# A nanobody against a putative protease, mutant by mutant

The target was a putative protease from Pseudomonadota, or possibly one domain of it.

Target sequence: MTSAIQVLIPVADGFEDMEVVISCDILRRAGLQVVLAGLENGLVTGGRGLRLQPDALFADVADADIDVILLPGGIGGVERMAKHQPLTGLLQERTRQGQIIAAICAAPGMLAAQHLLDGHQVTAYPGTLDPQSRDYTYQENAVVVDGPLITSRGPGTAMDFALTLVELLLGPEKRQETEAPLHRSTPETSPLSATMDNRVSIT

Starting nanobody: QVQLQESGGGLVQAGGSLRLSCAASGSILRMLRLGWYRQAPGKQRELVAVIELNLPKYADSVKGRFTISRDNAKNTVYLQMDSLRPEDTAVYYCNAGRGLTLVNAYWGQGTQVTVSS

Backbone model:
């Protein structure tokens, strides 16, 4: 049907609210076709209470021609995804074919459990993976790219994660065009810290 | 399904240049891997150049002499070959895939490149 790159984001109750919203928003800004797919019918509630209506039921789009599957974190969401055999089977087949799997926060843990991280450089939310594992090479970078496997650490790296995917799929020019309107800046020192310092530093 | 057709091969003197084209019957926008392989008589097929996730990579034997590129609007992959040597003589194959492995990859039928002394 379309020539646009297709991204599937499975969502289940307990999903990480920032990671789903940020990834979906940024990838759509870049012109990617993003489908939020619920594991069950109806509204899906994030771990922080965001309720969203997925675009489709996972069962209806799992056979679609998918370029990227993006696994959000959230411990509850990952537990539900890890028990969903059509999804875990899809992840195994995608790994065999060298097709893209992107996973953030707790989500790399479900890939490790399936031995889909073996031989790769990866990252995850601290505590999710064993940093001393002999199966994969743990990194603490915000985003780790190892061929078709892209991993990231948590809600605070969700923008870096999504923008890295834009760059990998569409190139650095498209990444710059997507990133600029986001108005990202280096975090500033807390204005509350400056206010406290004013009480001390007035001379 | 995508069909790939190579063109631009032929006979060229050592030190010369040649540009290979690979026309796809459909869109290459969603191909994660676009590559050129070659096979000399009596040898195994070997990777020459590849674009993986928009990052070009080259075999050591061709670095600095060959350039791979893609034109998504024309659904065409190119291999610019400069400073050709007799050892570059081979059948050159275009390859495209929706993943980074060769599983279910599409292949062209090949084009002959012959580099004379």
């Amino acid at each position: 049907m379309t020539s646009a790159i297709q991204v599937l984001i499975p969502v289940a109750d307990g999903f990480e609210d920032m990671e789903v919203v940020i990834s979906c928003d940024i990838l759509r800004r870049a012109g990617l076709q993003v489908v939020l797919a619920g594991l069950e019918n109806g509204l899906v509630t994030g771990g922080r209470g965001l309720r969203l209506q997925p675009d489709a039921l996972f069962a209806d789009v799992a056979d679609a021609d998918i370029d990227v599957i993006l696994l959000p974190g959230g411990i509850g969401g990952v537990e539900r995804m890890a028990k969903h055999q059509p999804l875990t089977g899809l992840l195994q087949e995608r790994t065999r074919q060298g097709q893209i799997i992107a996973a953030i926060c707790a989500a790399p843990g479900m890939l490790a459990a399936q031995h889909l991280l073996d031989g790769h450089q990866v990252t995850a939310y601290p505590g999710t993976l064993d940093p001393q594992s002999r199966d994969y090479t743990y990194q603490e970078n915000a985003v780790v790219v190892d061929g078709p496997l892209i991993t990231s650490r948590g809600p605070g790296t969700a923008m870096d994660f999504a923008l890295t995917l834009v760059e990998l799929l569409l190139g650095p020019e498209k990444r710059q065009e997507t990133e600029a309107p986001l108005h990202r800046s280096t975090p500033e020192t807390s204005p509350l810290s400056a206010t406290m310092d004013n009480r001390v530093s007035i001379t | 399904q995508v069909q790939l057709q190579e063109s631009g091969g032929g006979l060229v003197q050592a030190g010369g240049s040649l540009r290979l084209s690979c026309a796809a019957s459909g869109s290459i926008l969603r191909m994660l891997r676009l590559g050129w392989y070659r096979q000399a008589p009596g040898k195994q097929r070997e990777l020459v150049a590849v674009i993986e996730l928009n990052l070009p990579k080259y075999a050591d034997s061709v670095k600095g002499r060959f350039t791979i590129s893609r034109d998504n609007a024309k659904n065409t992959v190119y291999l610019q070959m400069d400073s050709l040597r007799p050892e570059d003589t081979a059948v050159y194959y275009c390859n495209a895939g929706r993943g980074l492995t060769l599983v279910n990859a599409y292949w062209g039928q090949g084009t002959q490149v012959t580099v004379s002394s």

The site on the target brought together the N-terminal stretch around S3 and I5, an acidic loop bearing D65 and D67, the segment from R96 to I100, the loop at G147 and P148, and helical residues E167, L168 and L169. Numbering runs sequentially along each chain and follows no antibody scheme.

All structures and outcomes here were computed, and none was confirmed by experiment. Each mutant was made from the running best, initially the starting nanobody, and compared with it.

## 1. L53V + V103A

L53V + V103A was predicted to bind much more weakly and was dropped. Binder L53, in CDR2, had rested against target L168, and binder V103, in CDR3, against target Q97. Shortening both may have removed useful packing, but the mutant could not be placed reliably on the target, and neither replacement was tested alone.

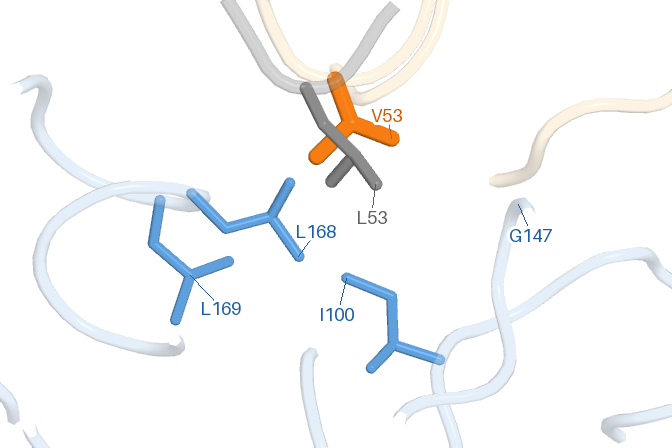
L53V is shown with the old side chain in gray, the new one in orange, and target I100, G147, L168 and L169 in blue. The close-ups each come from a single predicted structure, whose polar contacts are dashed; the text goes by what most predictions agree on, which may be fewer bonds.

## 2. S27D + R30K

The CDR1 pair S27D + R30K left predicted binding about the same and was not kept. Binder S27 had grazed target S3, whereas D27 hydrogen-bonded to its backbone and side chain. Binder K30 retained the arginine's salt bridges to target D65 and D67, but lost its packing on A4 and I5 and its hydrogen bond to the D65 backbone. Gain and loss may have cancelled.

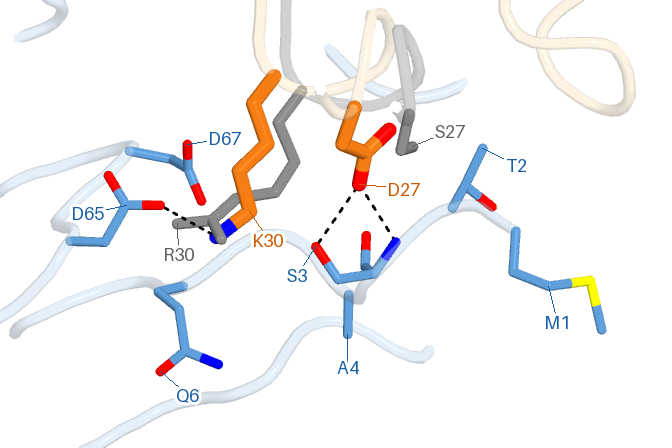
R30K and S27D are shown near target S3, A4, D65 and D67.

## 3. R98G + G99F

With R98G + G99F in CDR3, the nanobody was predicted to bind far more weakly, so the starting design stayed. Binder R98 had formed salt bridges with target D65 and D67, while binder G99 lay lightly against target Q97 to Q99. No dependable complex emerged. Lost charge pairing and crowding by the new ring were both plausible causes.

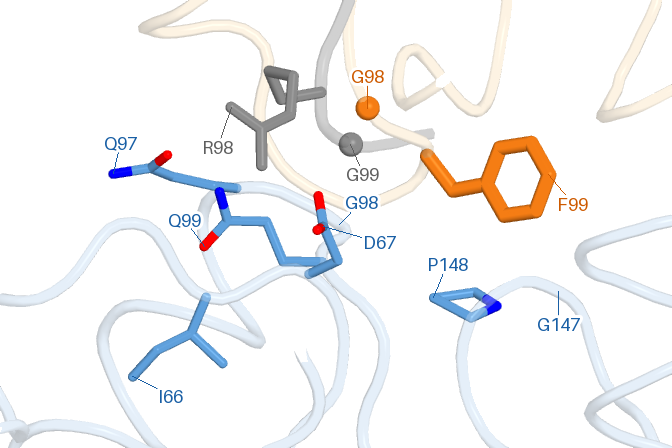
R98G and G99F are laid onto the earlier pose, beside target D67, Q97, G98 and Q99.

## 4. R30A + L32I + G99H

Weaker binding was predicted for R30A + L32I + G99H, which was set aside. Alanine could not reproduce the salt bridges of binder R30. The other replacements reshaped binder L32, which had touched target I100, and added bulk at binder position 99. With the mutant's placement uncertain, its contacts could not single out a cause.

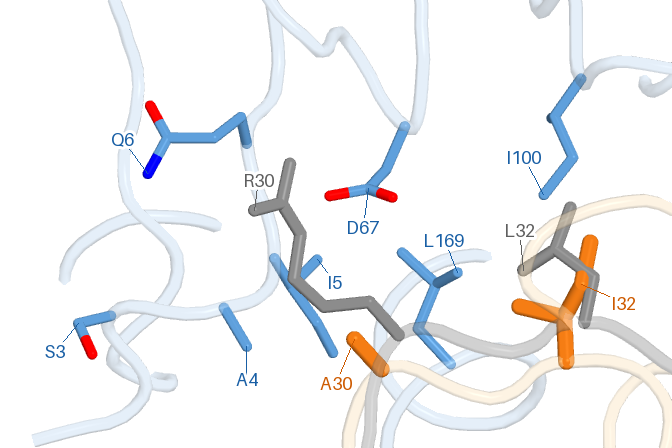
R30A and L32I appear with target A4, I5, D67 and I100.

## 5. L53F + L100F

L53F + L100F was predicted to bind more tightly and became the running best. Where binder L53 had reached only target L168, F53 also covered I100 and L169, a hydrophobic patch suited to a broad ring. In CDR3, binder F100 kept the leucine's backbone hydrogen bond to target G98 and its packing on G147 and P148. The contacts pointed toward position 53, although the two effects were not separated.

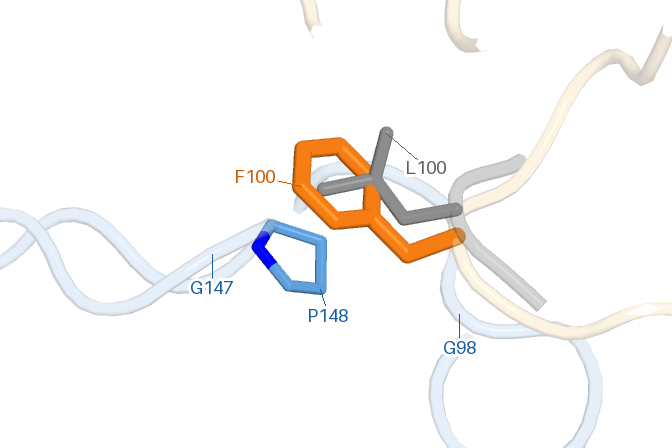
L100F is shown beside target G98, G147 and P148.

## 6. L29T + G99L + T101M

The mutant L29T + G99L + T101M was predicted to bind more weakly and was discarded. Binder T101 had packed on target Q97 and hydrogen-bonded to its backbone, but M101, lacking a hydroxyl, only brushed it. Binder L99 found no steady partner, F100 lost its backbone bond to target G98, and binder R30 lost packing on target D67. New packing by binder T29, N54 and L55, on target I5, G171 and L168 respectively, apparently did not compensate.

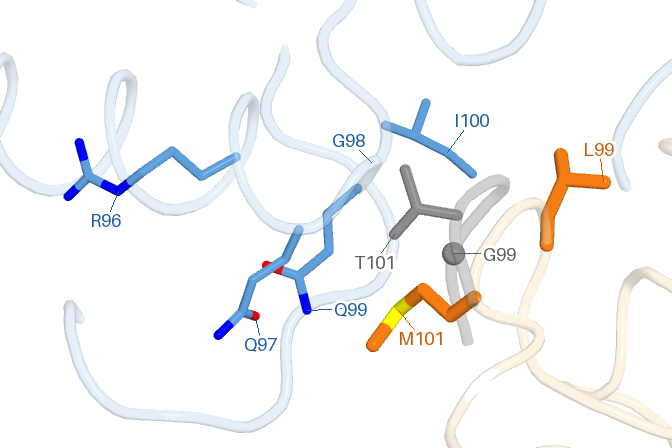
T101M and G99L are drawn alongside target R96 through I100.

## 7. L29Q + F53Q

Predicted binding fell sharply with L29Q + F53Q, and the running best stood. Binder L29 had only skimmed target S3, whereas binder F53 had covered target I100, L168 and L169. A polar amide probably suited that greasy patch poorly, though there was no trustworthy complex to confirm this, and L29Q may have contributed.

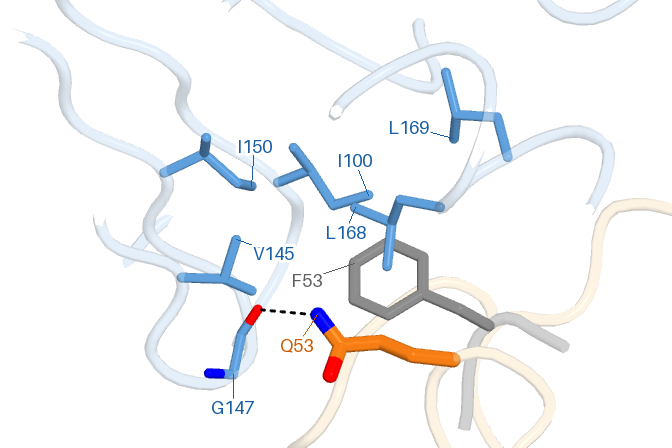
F53Q is shown among target I100, I150, L168 and L169.

## 8. R30Q + N104G

R30Q + N104G was predicted to bind much more weakly and went no further. Neutral glutamine could not replace the salt bridges from binder R30 to target D65 and D67. Binder N104 had made only slight contact with target Q97, but glycine there might have loosened CDR3. Both ideas remained inferences, since the mutant had no well-defined position on the target.

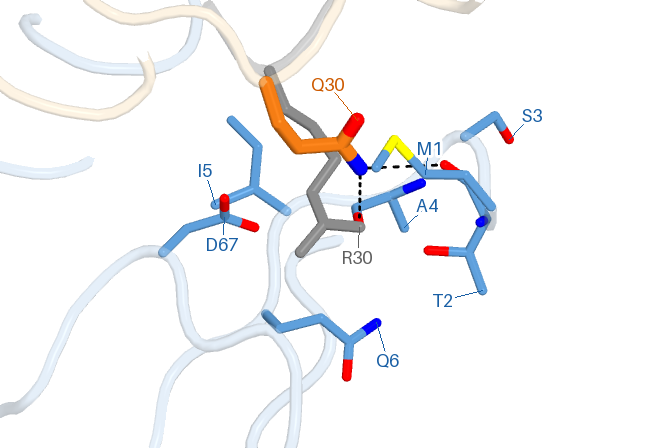
R30Q appears near target S3, A4, I5 and D67.

## 9. L29R + R98W + T101I

For L29R + R98W + T101I, the prediction was far weaker binding, and the mutant was rejected. It removed both the charge that binder R98 had offered target D65 and D67 and the hydroxyl that binder T101 had offered the target Q97 backbone. Adding an arginine in CDR1 did not rescue it, and no convincing binding arrangement was found.

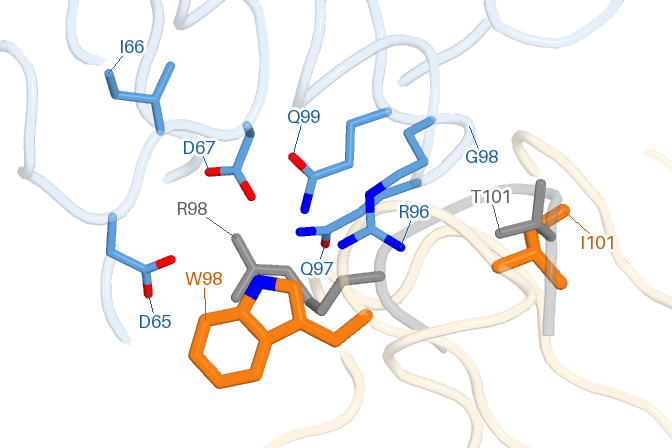
R98W and T101I are superimposed on the earlier pose, with target D65, D67, R96 and Q97.

## 10. S27L + L32F + G99K

S27L + L32F + G99K was predicted to bind far more weakly, leaving the running best unchanged. Binder S27 had lacked a steady partner, and L32 had leaned on target I100. Binder G99 had sat close to target Q97 to Q99, where a long, charged lysine might not fit. Without a reliable complex, this mutant alone could not show which replacement was responsible.

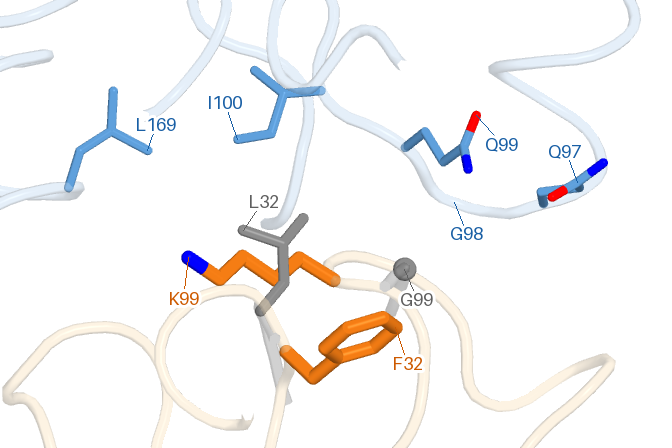
G99K and L32F are laid onto the earlier pose, near target Q97 through I100 and L169.

## 11. F53M + T101Y

F53M + T101Y made no clear difference to predicted binding and was not adopted. Binder M53 still packed on target I100 and L168 but missed L169. Binder Y101 traded the threonine's hydrogen bond for wider packing across target R96, Q97 and G98. Binder N54 and L55 also gained contacts with target L168, so the changes may have balanced.

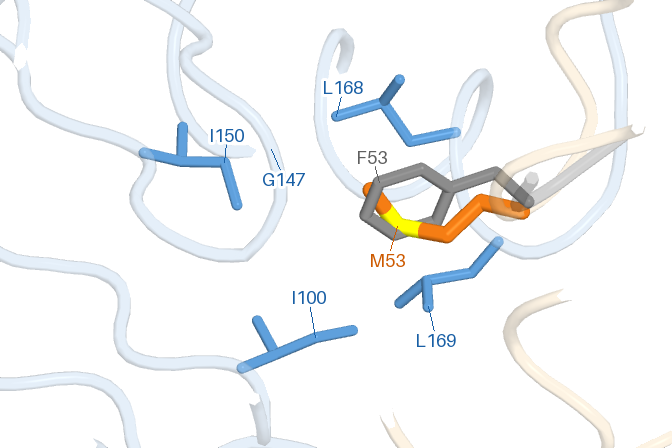
F53M is drawn with target I100, I150, L168 and L169.

## 12. F53W + G99S

The mutant F53W + G99S was predicted to bind about as tightly as the running best, which was retained. Binder W53 extended the ring's packing to target G147, P148 and L165 and hydrogen-bonded to the G147 backbone. Binder S99 bonded to the target Q97 backbone, but binder T101 lost its hold on that same residue. A richer set of contacts thus brought no evident net benefit.

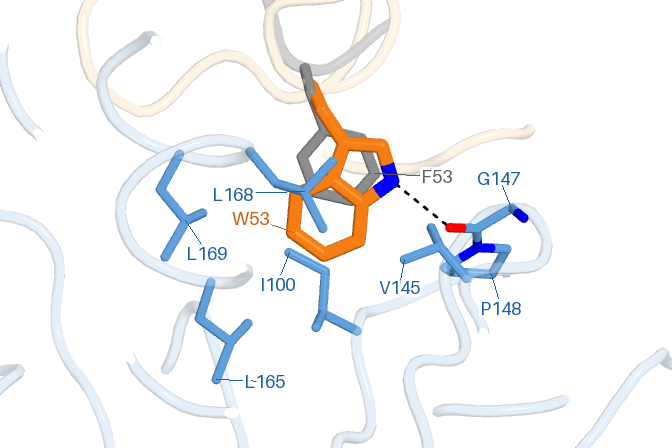
F53W is shown among target I100, G147, P148, L165, L168 and L169.

## 13. S27A + L32F

Much tighter binding was predicted for S27A + L32F, the new running best. Binder L32 had touched only target I100, but F32 also reached I5, D67 and L169, while binder R30 gave up its packing on target D67. Binder position 27 had no steady contact before or after, so the likelier source of the gain was the ring bridging separate parts of the site. In hindsight, mutant 10 had probably suffered from S27L or G99K, alone or combined with L32F.

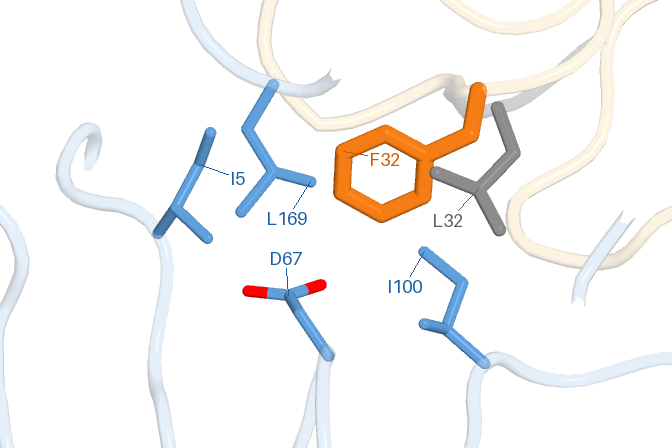
L32F appears with target I5, D67, I100 and L169.

## 14. L29H + F32W + F100M

L29H + F32W + F100M was predicted to bind more tightly, and all three replacements were carried forward. Binder W32 kept the phenylalanine's packing and added a hydrogen bond to target D67, which an indole NH can donate. Binder H29 exchanged the leucine's packing on target I5 for packing on S3 and a bond to its backbone. Binder M100 kept the backbone bond to target G98 and contact with P148, though not G147, and binder N54 lost its bond to target L168. The new CDR1 hydrogen bonds plausibly outweighed these losses.

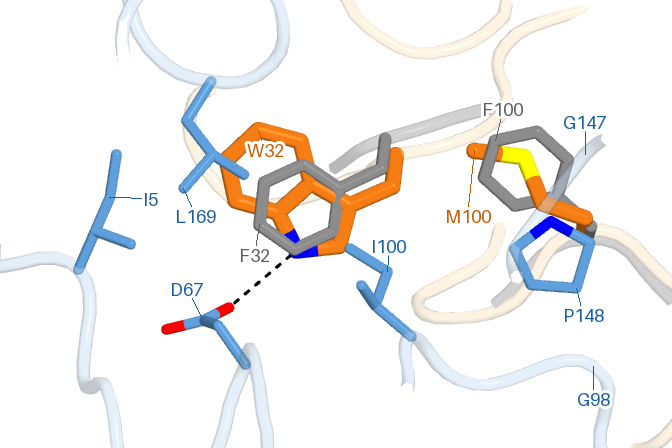
F32W and F100M are shown with target I5, D67, G98, I100, P148 and L169.

## 15. R30K + M100V

With R30K + M100V, the nanobody was predicted to bind much more weakly, and the pair was dropped. Binder K30 kept a salt bridge to target D67 and bonded to the A4 backbone, but lost the arginine's contacts with D65 and I5. Binder V100 preserved the methionine's contacts, while N54 lost its bond to the target E167 backbone. Lysine had reached both aspartates in mutant 2, so missing one may have mattered here, although the branched valine could also have carried a cost.

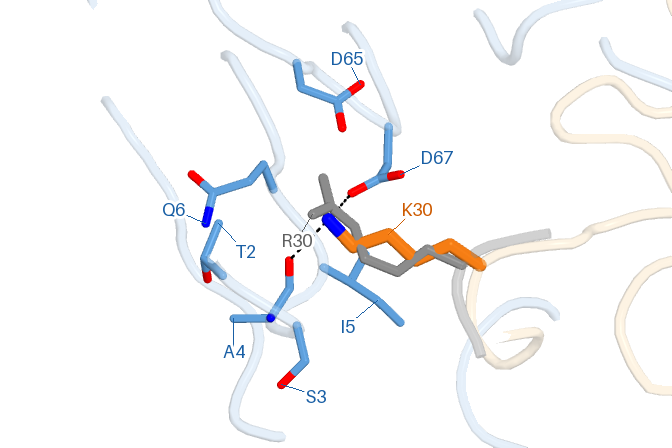
R30K is drawn beside target A4, I5, D65 and D67.

## 16. R30I + R98L

R30I + R98L greatly weakened predicted binding and was not kept. Both binder arginines had paired with target D65 and D67. Hydrophobic replacements presumably left those carboxylates without partners, though the complex was too uncertain to inspect.

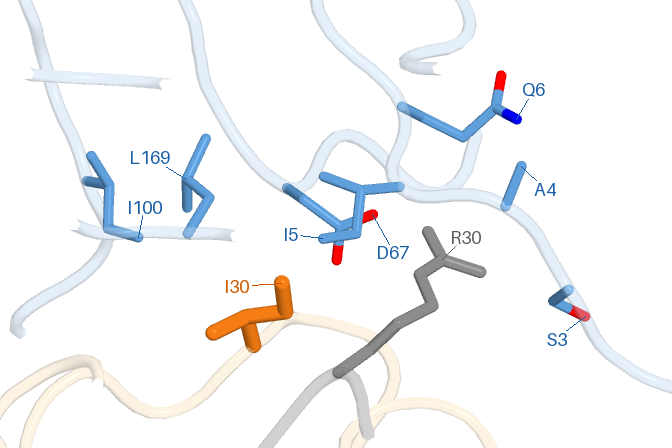
R30I appears near target A4, I5, D67 and I100.

## 17. R30D + R98I

R30D + R98I was predicted to bind far more weakly, and the running best held. The binder again lost both arginines, this time gaining a negative charge that target D65 and D67 would be expected to repel. No credible placement was obtained.

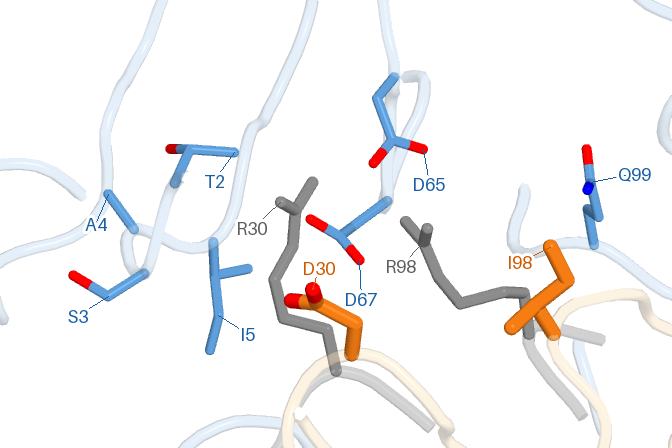
R30D and R98I are overlaid on the earlier pose, with target I5, D65, D67 and Q99.

## The best design and what the target wanted

Mutant 14 was the best overall. It differed from the start by S27A + L29H + L32W + L53F + L100M and was predicted to bind far more tightly, with a confidently modelled interface.

Final sequence: QVQLQESGGGLVQAGGSLRLSCAASGAIHRMWRLGWYRQAPGKQRELVAVIEFNLPKYADSVKGRFTISRDNAKNTVYLQMDSLRPEDTAVYYCNAGRGMTLVNAYWGQGTQVTVSS

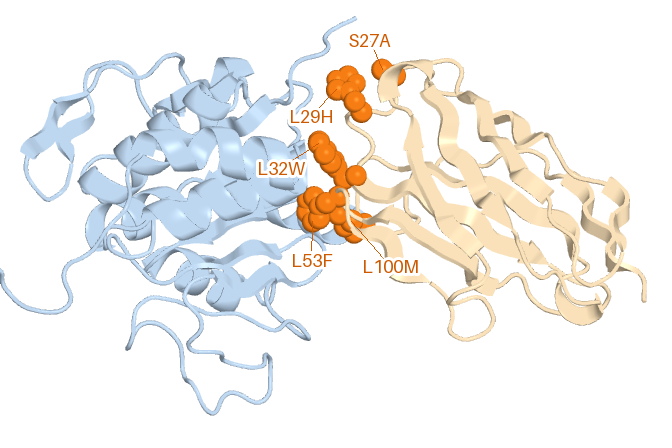
The whole final complex is shown with the target in pale blue, the binder in pale orange, and side chains that differ from the start as orange spheres.

The predictions favored arginines at binder positions 30 and 98, facing target D65 and D67. Beside that charged anchor, they favored aromatic rings on the hydrophobic surface formed by target I5, I100, L168 and L169: tryptophan at binder position 32, where it also bonded to target D67, and phenylalanine at binder position 53. Methionine and tryptophan appeared tolerable at 53.

Binder position 100 bonded to target G98 through its backbone and accommodated leucine, phenylalanine or methionine against target P148. The favored binder also had glycine at 99, threonine at 101 for the target Q97 backbone, and histidine at 29 for target S3. Serine at binder position 99 and tyrosine at 101 were tolerated in the combinations tried.

The predictions argued against removing either positive charge, placing a small or polar residue at binder position 53, or adding bulk at 99, and lysine was an unreliable substitute at 30. Because every mutant combined replacements, these preferences remained inferences from computed patterns.